A protein surface that mixes exposed tyrosine rings with asparagines and charged side chains poses a double problem: a binder must cover nonpolar atoms while compensating the polar groups it takes out of water. The site considered here belongs to large ribosomal subunit protein bL9 from Bacteroidota, and the binder is a helical miniprotein of 94 residues. All structures and effects on binding described below are computed, not measured in a laboratory.

Target sequence: MEVILKEDVPNLGYKDDIVNVKRGYGRNYLIPQGKAYIATESAKKVLAENLKQRAHKIEKIKNEAQELAGKLEGVSLTIGAKTSSTGTIFGSVTNIQIADALKEKGFDIDRKLIVIKDSVKEVGAYKATVKLHKEVSVEIPFEVVSE

Starting binder: SLIEEILEEAFSDQIYGYLVEGLQREFGADNTDLIDAIFADPEFQDRADRATEELVRLGLEDHGGSLAAIPSPAMDRAMRRAAAEIVAWAKRQQ

Here is the predicted structure of the unmutated complex.
Amino acid sequence: MEVILKEDVPNLGYKDDIVNVKRGYGRNYLIPQGKAYIATESAKKVLAENLKQRAHKIEKIKNEAQELAGKLEGVSLTIGAKTSSTGTIFGSVTNIQIADALKEKGFDIDRKLIVIKDSVKEVGAYKATVKLHKEVSVEIPFEVVSE
Amino acid sequence: SLIEEILEEAFSDQIYGYLVEGLQREFGADNTDLIDAIFADPEFQDRADRATEELVRLGLEDHGGSLAAIPSPAMDRAMRRAAAEIVAWAKRQQ
Repeated sequence: MEVILKEDVPNLGYKDDIVNVKRGYGRNYLIPQGKAYIATESAKKVLAENLKQRAHKIEKIKNEAQELAGKLEGVSLTIGAKTSSTGTIFGSVTNIQIADALKEKGFDIDRKLIVIKDSVKEVGAYKATVKLHKEVSVEIPFEVVSE
Repeated sequence: SLIEEILEEAFSDQIYGYLVEGLQREFGADNTDLIDAIFADPEFQDRADRATEELVRLGLEDHGGSLAAIPSPAMDRAMRRAAAEIVAWAKRQQ
């Protein structure tokens, strides 16, 4: 079934996206939770008109995300972790720690926007992706060091 | 058939209720982003759909195709067991 998202849903899409989902997932989770509504032809036309009327605000939000991405370029982070004698990390490096490190550098970034694709098992250099907008992402290098 | 559609709707709704409860118990009701991400997994959804289809089939066999809006205690226990197995699978993926 085709639905329109009313809010950002992790691993599915962003607010106002039209997505195709399984009927049970759409009917019994997304819609009852208030996260989506059925993408009828009428609903799609209303959405398109609303997006057109808000085009200048949407462009402003994208431009603000691009500006923040520009400020984040050149930022690098250092994350401390407890390690064995060989540099193997006890526990994990999480997006919460990345968000906290960014906040210490003056960037208030929601941890939900931060993705670490690599399995961080040892001290070393890694990258985190900050998804500031559906069309705007920035990679932030971070180094994991032994504490 | 209409009977199958009625049973599917009722059983699917009940199974999803148990899935929400099970995930909330396992990960905390406040962890909505994780629960949303689990529900967005196509494999989780496939398991929910397969469980619903099997339980509809069993319900039709037990009732000879009659309309039963409320599942029997045996069918309810089967739905709860199916949901618990899906929640356990989802936990292992984390």

At the start, binder helix 1 lies against target G24, Y25, R27, N28 and Y29. Helix 2 shares the two tyrosines and reaches target P10, N11, K35 and K112, while helix 3 meets target K22 and Y25. Each design makes one substitution in the incumbent, the best binder so far.

The first design, V20R, replaces a helix 1 valine that rests against target Y29. The substitution is predicted to stabilize the complex, and this design becomes the incumbent. The arginine only grazes target Q33, but the backbone of binder A37 gains a hydrogen bond to target N11, so the benefit may come from a small shift in how the binder sits.

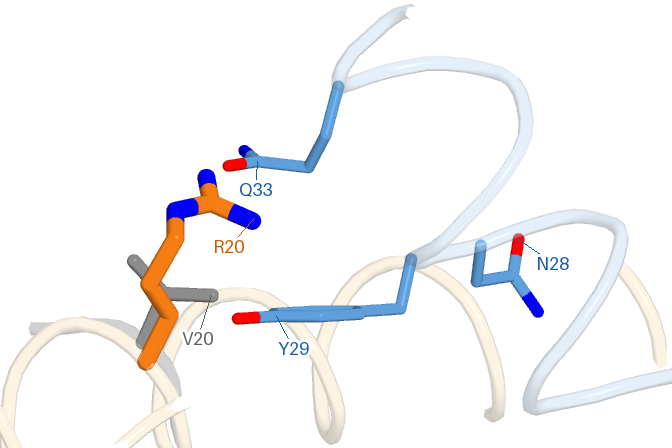
V20R beside target N28, Y29 and Q33, with the old side chain in gray, the new one in orange and target residues in blue. In every panel, a dashed line is a polar contact in that particular model; the text counts only contacts that most of the models share.

F39W enlarges a helix 2 phenylalanine that packs against target Y25 and Y29. The design scores far below the incumbent. No reliable bound arrangement emerges, which suggests that the bulkier indole does not fit against the two tyrosines.

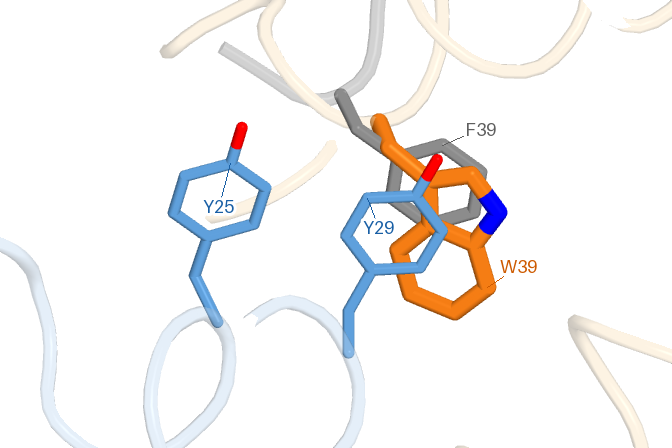
F39W with target Y25 and Y29.

In helix 4, M79I changes a methionine that has no consistent contact with the target. It is predicted to be neutral and is not kept. Isoleucine also stays out of the interface, which probably explains the indifference.

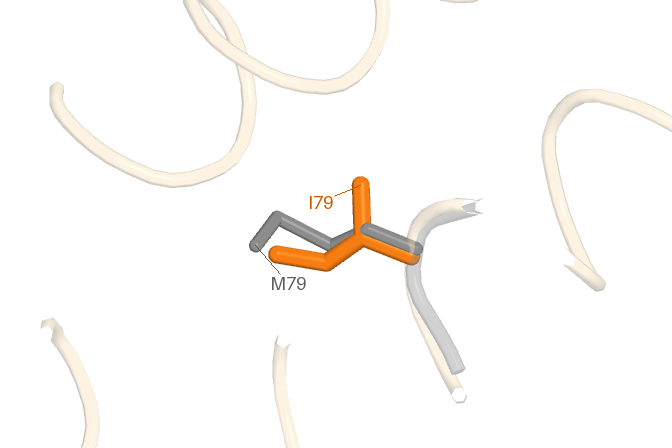
M79I, with no target residue near enough to be drawn.

D46M removes the charge from a helix 3 aspartate that forms a salt bridge with target K22. The predicted effect is strongly negative, and the binder can no longer be placed with confidence. Methionine cannot pair with a lysine's charge, so an electrostatic anchor is probably lost.

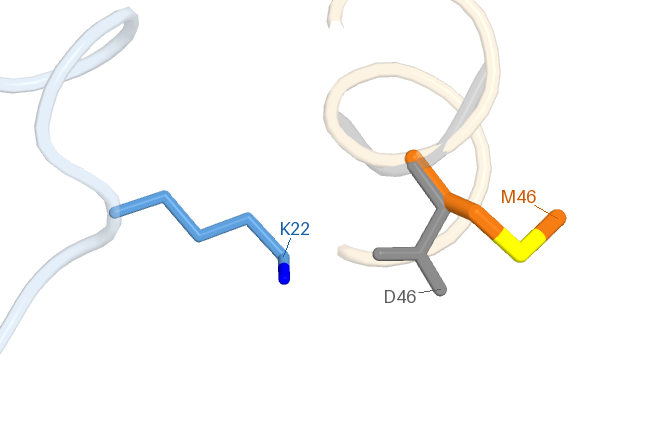
D46M next to target K22.

I35V trims one carbon from a helix 2 isoleucine that just brushes target Y29. The design scores about level with the incumbent, which stays. Valine makes the same glancing contact, so the extra carbon seems to contribute little.

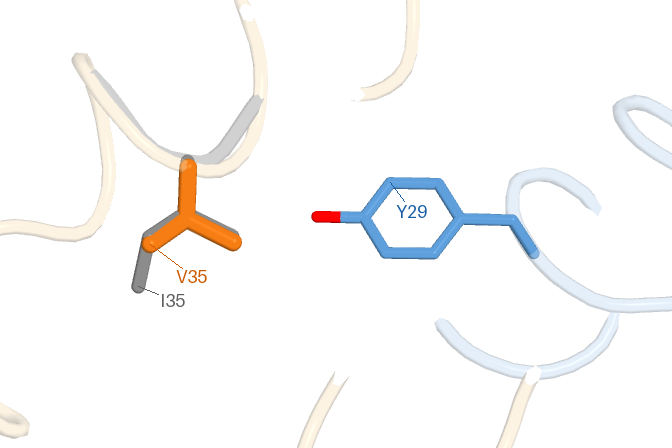
I35V near target Y29.

F39D puts a carboxylate in place of the binder ring that lies against target Y25 and Y29. This is predicted to destabilize the complex severely, leaving the binding mode uncertain. Aspartate offers little nonpolar surface, and stripping water from its charge is likely to be costly here.

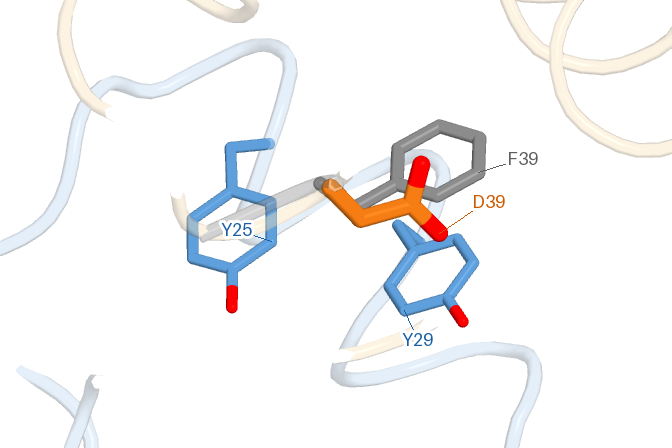
F39D laid onto the incumbent's pose, with target Y25 and Y29.

F39L exchanges the same ring, with its two tyrosine contacts, for a branched aliphatic side chain. The result is a poorer predicted binder. Leucine still meets both tyrosines, and binder R20 and A37 gain packing against target Y29 and P10, respectively. However, binder E9 loses a salt bridge to target R27, and binder D36 stops packing against target K35. Hydrophobicity apparently preserves the binding mode, while the flat phenyl ring fits better.

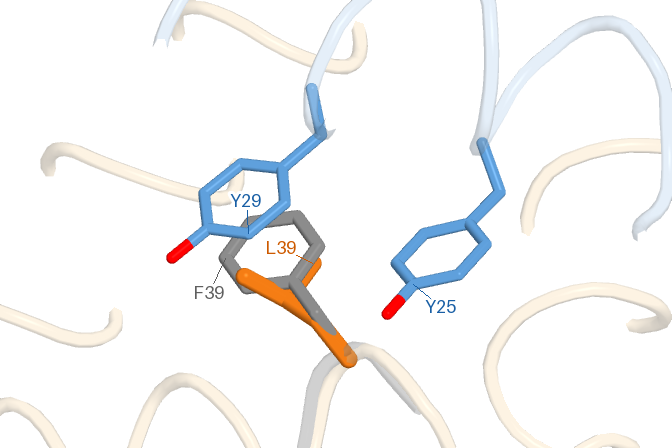
F39L against target Y25 and Y29.

D49W places tryptophan at another helix 3 aspartate that pairs with target K22 in the incumbent. The substitution is predicted to be highly deleterious, and it yields no dependable structure of the complex. The lost charge, the added bulk or both could be responsible.

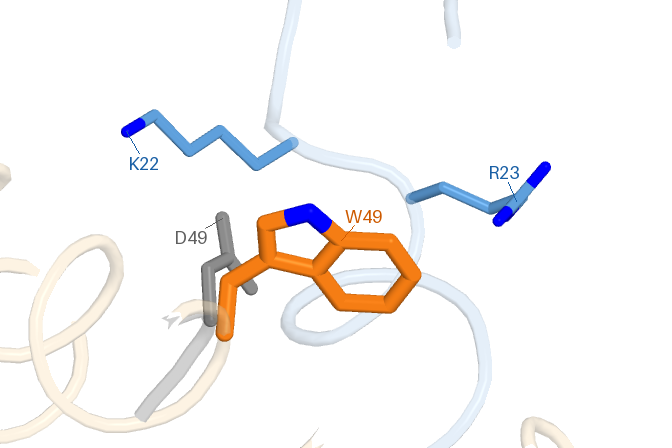
D49W with target K22 and R23.

A37K lengthens the helix 2 alanine whose backbone hydrogen-bonds to target N11. This design scores below the incumbent. The lysine only skims that asparagine, binder A40 loses its packing there, and binder D33 and D36 no longer pack against target P10. Although binder E9 gains a backbone hydrogen bond to target R27, the long side chain seems to keep helix 2 from settling against the target loop.

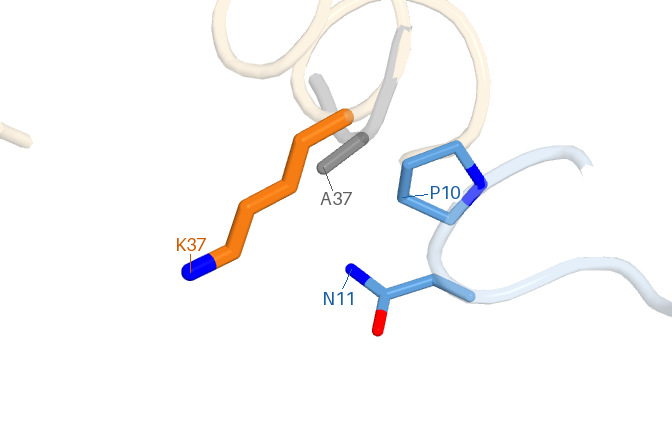
A37K beside target P10 and N11.

Y16N alters a helix 1 tyrosine that contacts target G24, Y25, N28 and Y29 and hydrogen-bonds to the backbone of target Y25. The variant is a far poorer predicted binder, with no well-defined position on the target. Asparagine can form hydrogen bonds, but it is probably too short to reach the same partner or cover the same surface.

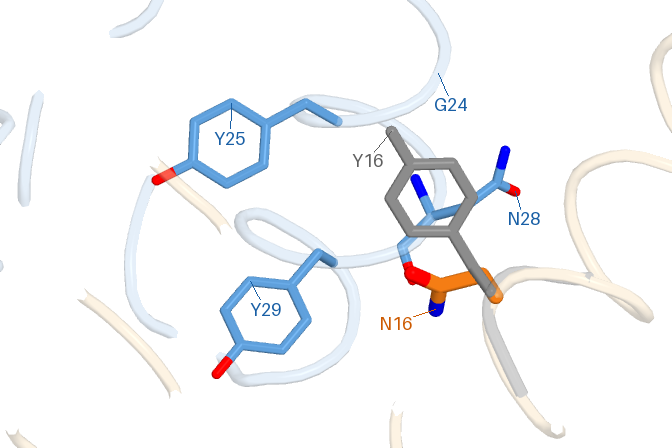
Y16N laid onto the incumbent's pose, with target G24, Y25, N28 and Y29.

E8G removes a helix 1 side chain that, in the incumbent, makes only marginal contact with target R27. The predicted effect is negative. Glycine has no steady contact of its own, and the contacts of binder D33 with target P10 and binder A37 with target N11 are lost. Because glycine favors helices poorly, the cause may be a less rigid scaffold.

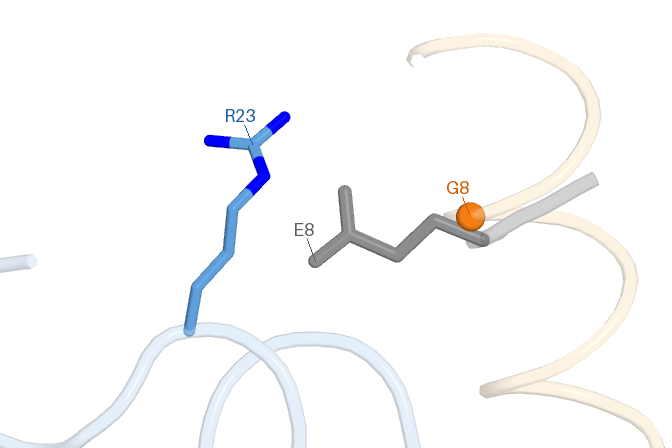
E8G with nearby target R23.

Y16H puts a smaller aromatic ring where the binder's tyrosine spans target G24, Y25, N28 and Y29. It is predicted to destabilize the complex greatly, and no trustworthy pose results. Aromatic character alone seems insufficient without tyrosine's reach and terminal hydroxyl.

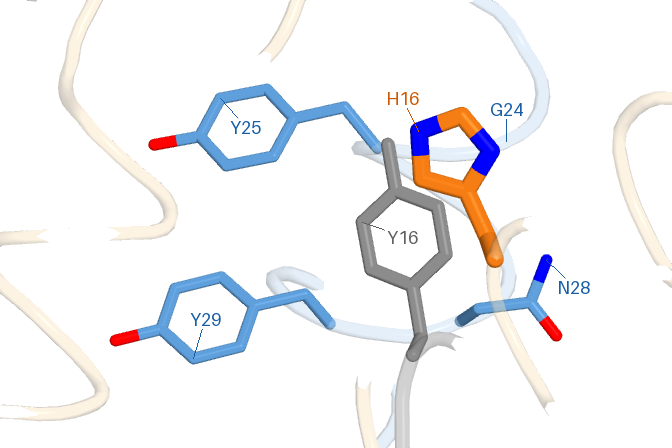
Y16H among target G24, Y25, N28 and Y29.

D33T swaps a helix 2 aspartate that leans on target P10 for threonine. The substitution is predicted to be deleterious. Threonine hardly reaches the proline, and binder A37 loses its hydrogen bond to target N11, suggesting a looser fit along this loop.

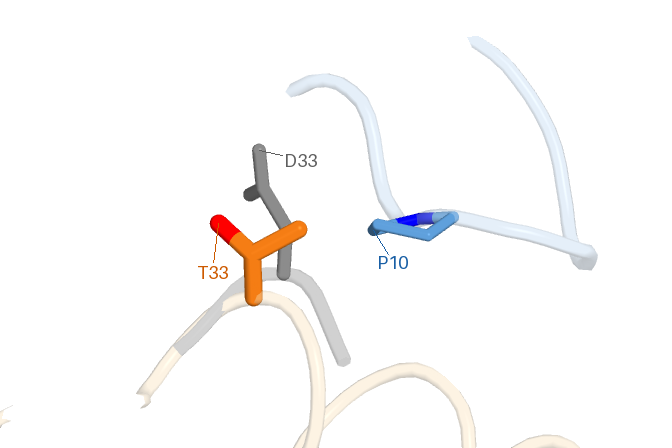
D33T next to target P10.

D36W replaces a helix 2 aspartate that packs against target P10 and K35, hydrogen-bonds to target Y29 and forms a salt bridge with that lysine, while lying near the like charge of target E7. The design scores far below the incumbent, and its placement is unresolved. Any relief of repulsion is presumably outweighed by lost polar bonds or by crowding.

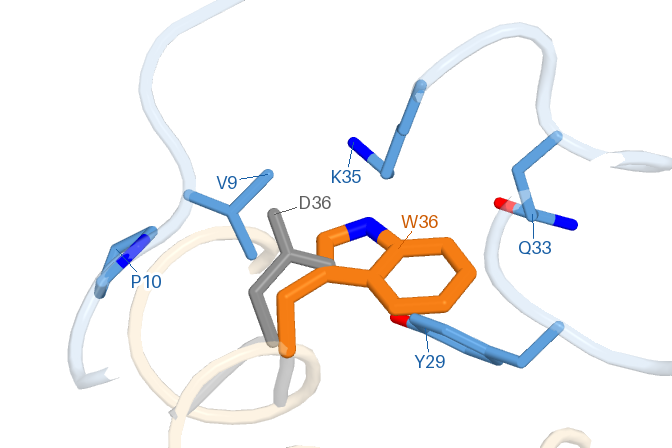
D36W laid onto the incumbent's pose, with target V9, P10, Y29, Q33 and K35.

D13R reverses the charge of a helix 1 aspartate that lightly touches target N28. It is predicted to be strongly beneficial, and the design, now V20R/D13R, becomes the incumbent. Arginine touches the asparagine just as lightly, while binder D33 regains a salt bridge to target K112 that the starting design had. These contacts do not readily explain so large an effect; altered electrostatics within the binder is one possibility.

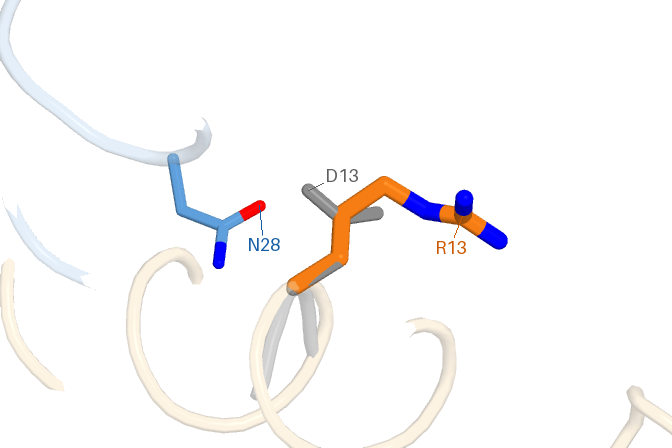
D13R near target N28, with the previous binder laid onto the new pose.

D33R reverses another binder charge, at the aspartate that now both rests on target P10 and pairs with target K112. The predicted effect is about neutral, so the incumbent stays. Arginine gives up the salt bridge but keeps the packing. Together with D33T, made in the previous incumbent, this suggests that contact with the proline matters more than charge.

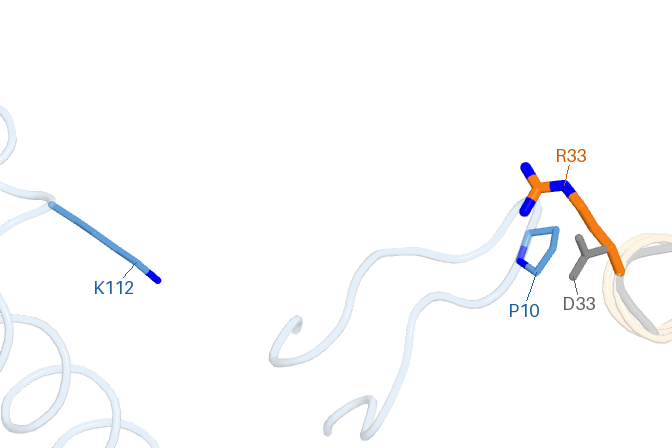
D33R with target P10 and K112.

Y16R introduces a long, flexible cation in place of the binder tyrosine that covers target G24, Y25, N28 and Y29. The substitution is predicted to be severely deleterious, and no convincing complex is obtained. Arginine has length and hydrogen-bond donors, but apparently cannot reproduce the fit of a rigid phenol ring.

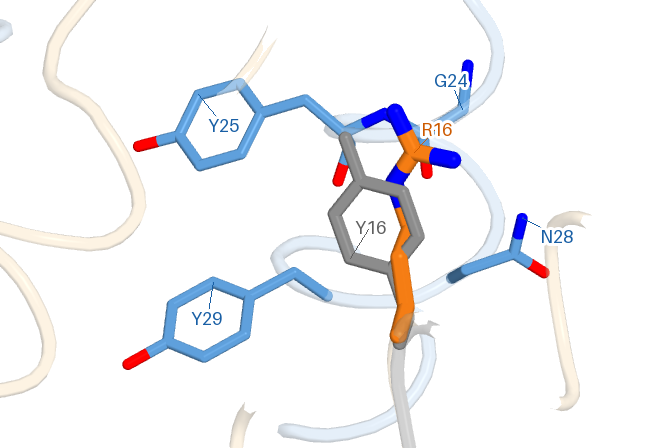
Y16R laid onto the incumbent's pose, with target G24, Y25, N28 and Y29.

The best design overall is D13R/V20R, a far better predicted binder than the start, with a confidently modelled interface.

Its sequence: SLIEEILEEAFSRQIYGYLREGLQREFGADNTDLIDAIFADPEFQDRADRATEELVRLGLEDHGGSLAAIPSPAMDRAMRRAAAEIVAWAKRQQ

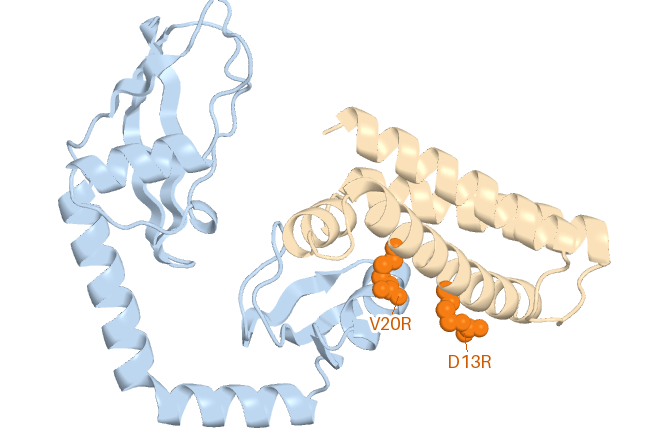
The final complex, with the target in pale blue, the binder in pale orange and the side chains of D13R/V20R as orange spheres.

For this target, the predictions favor an aromatic center of binder Y16 and F39 against target Y25 and Y29. Position 16 does best with tyrosine, which combines broad packing with a hydrogen bond to the target backbone; asparagine, histidine and arginine all fall far short. Position 39 prefers phenylalanine, with leucine costing less than tryptophan or aspartate.

Around that center, the predictions favor aspartate at binder position 36, facing target Y29 and K35, and at binder positions 46 and 49, although their salt bridges to target K22 are not among the final design's contacts. Along the target's P10 and N11 loop, they favor a small residue at binder position 37 and a side chain at binder position 33 that packs against the proline, whatever its charge. Arginine is preferred at binder positions 13 and 20, with R20 lying against target Y29 in the final model. The changes to avoid are tryptophan at binder positions 36, 39 or 49, a hydrophobic replacement for binder D46, and glycine at position 8 of helix 1.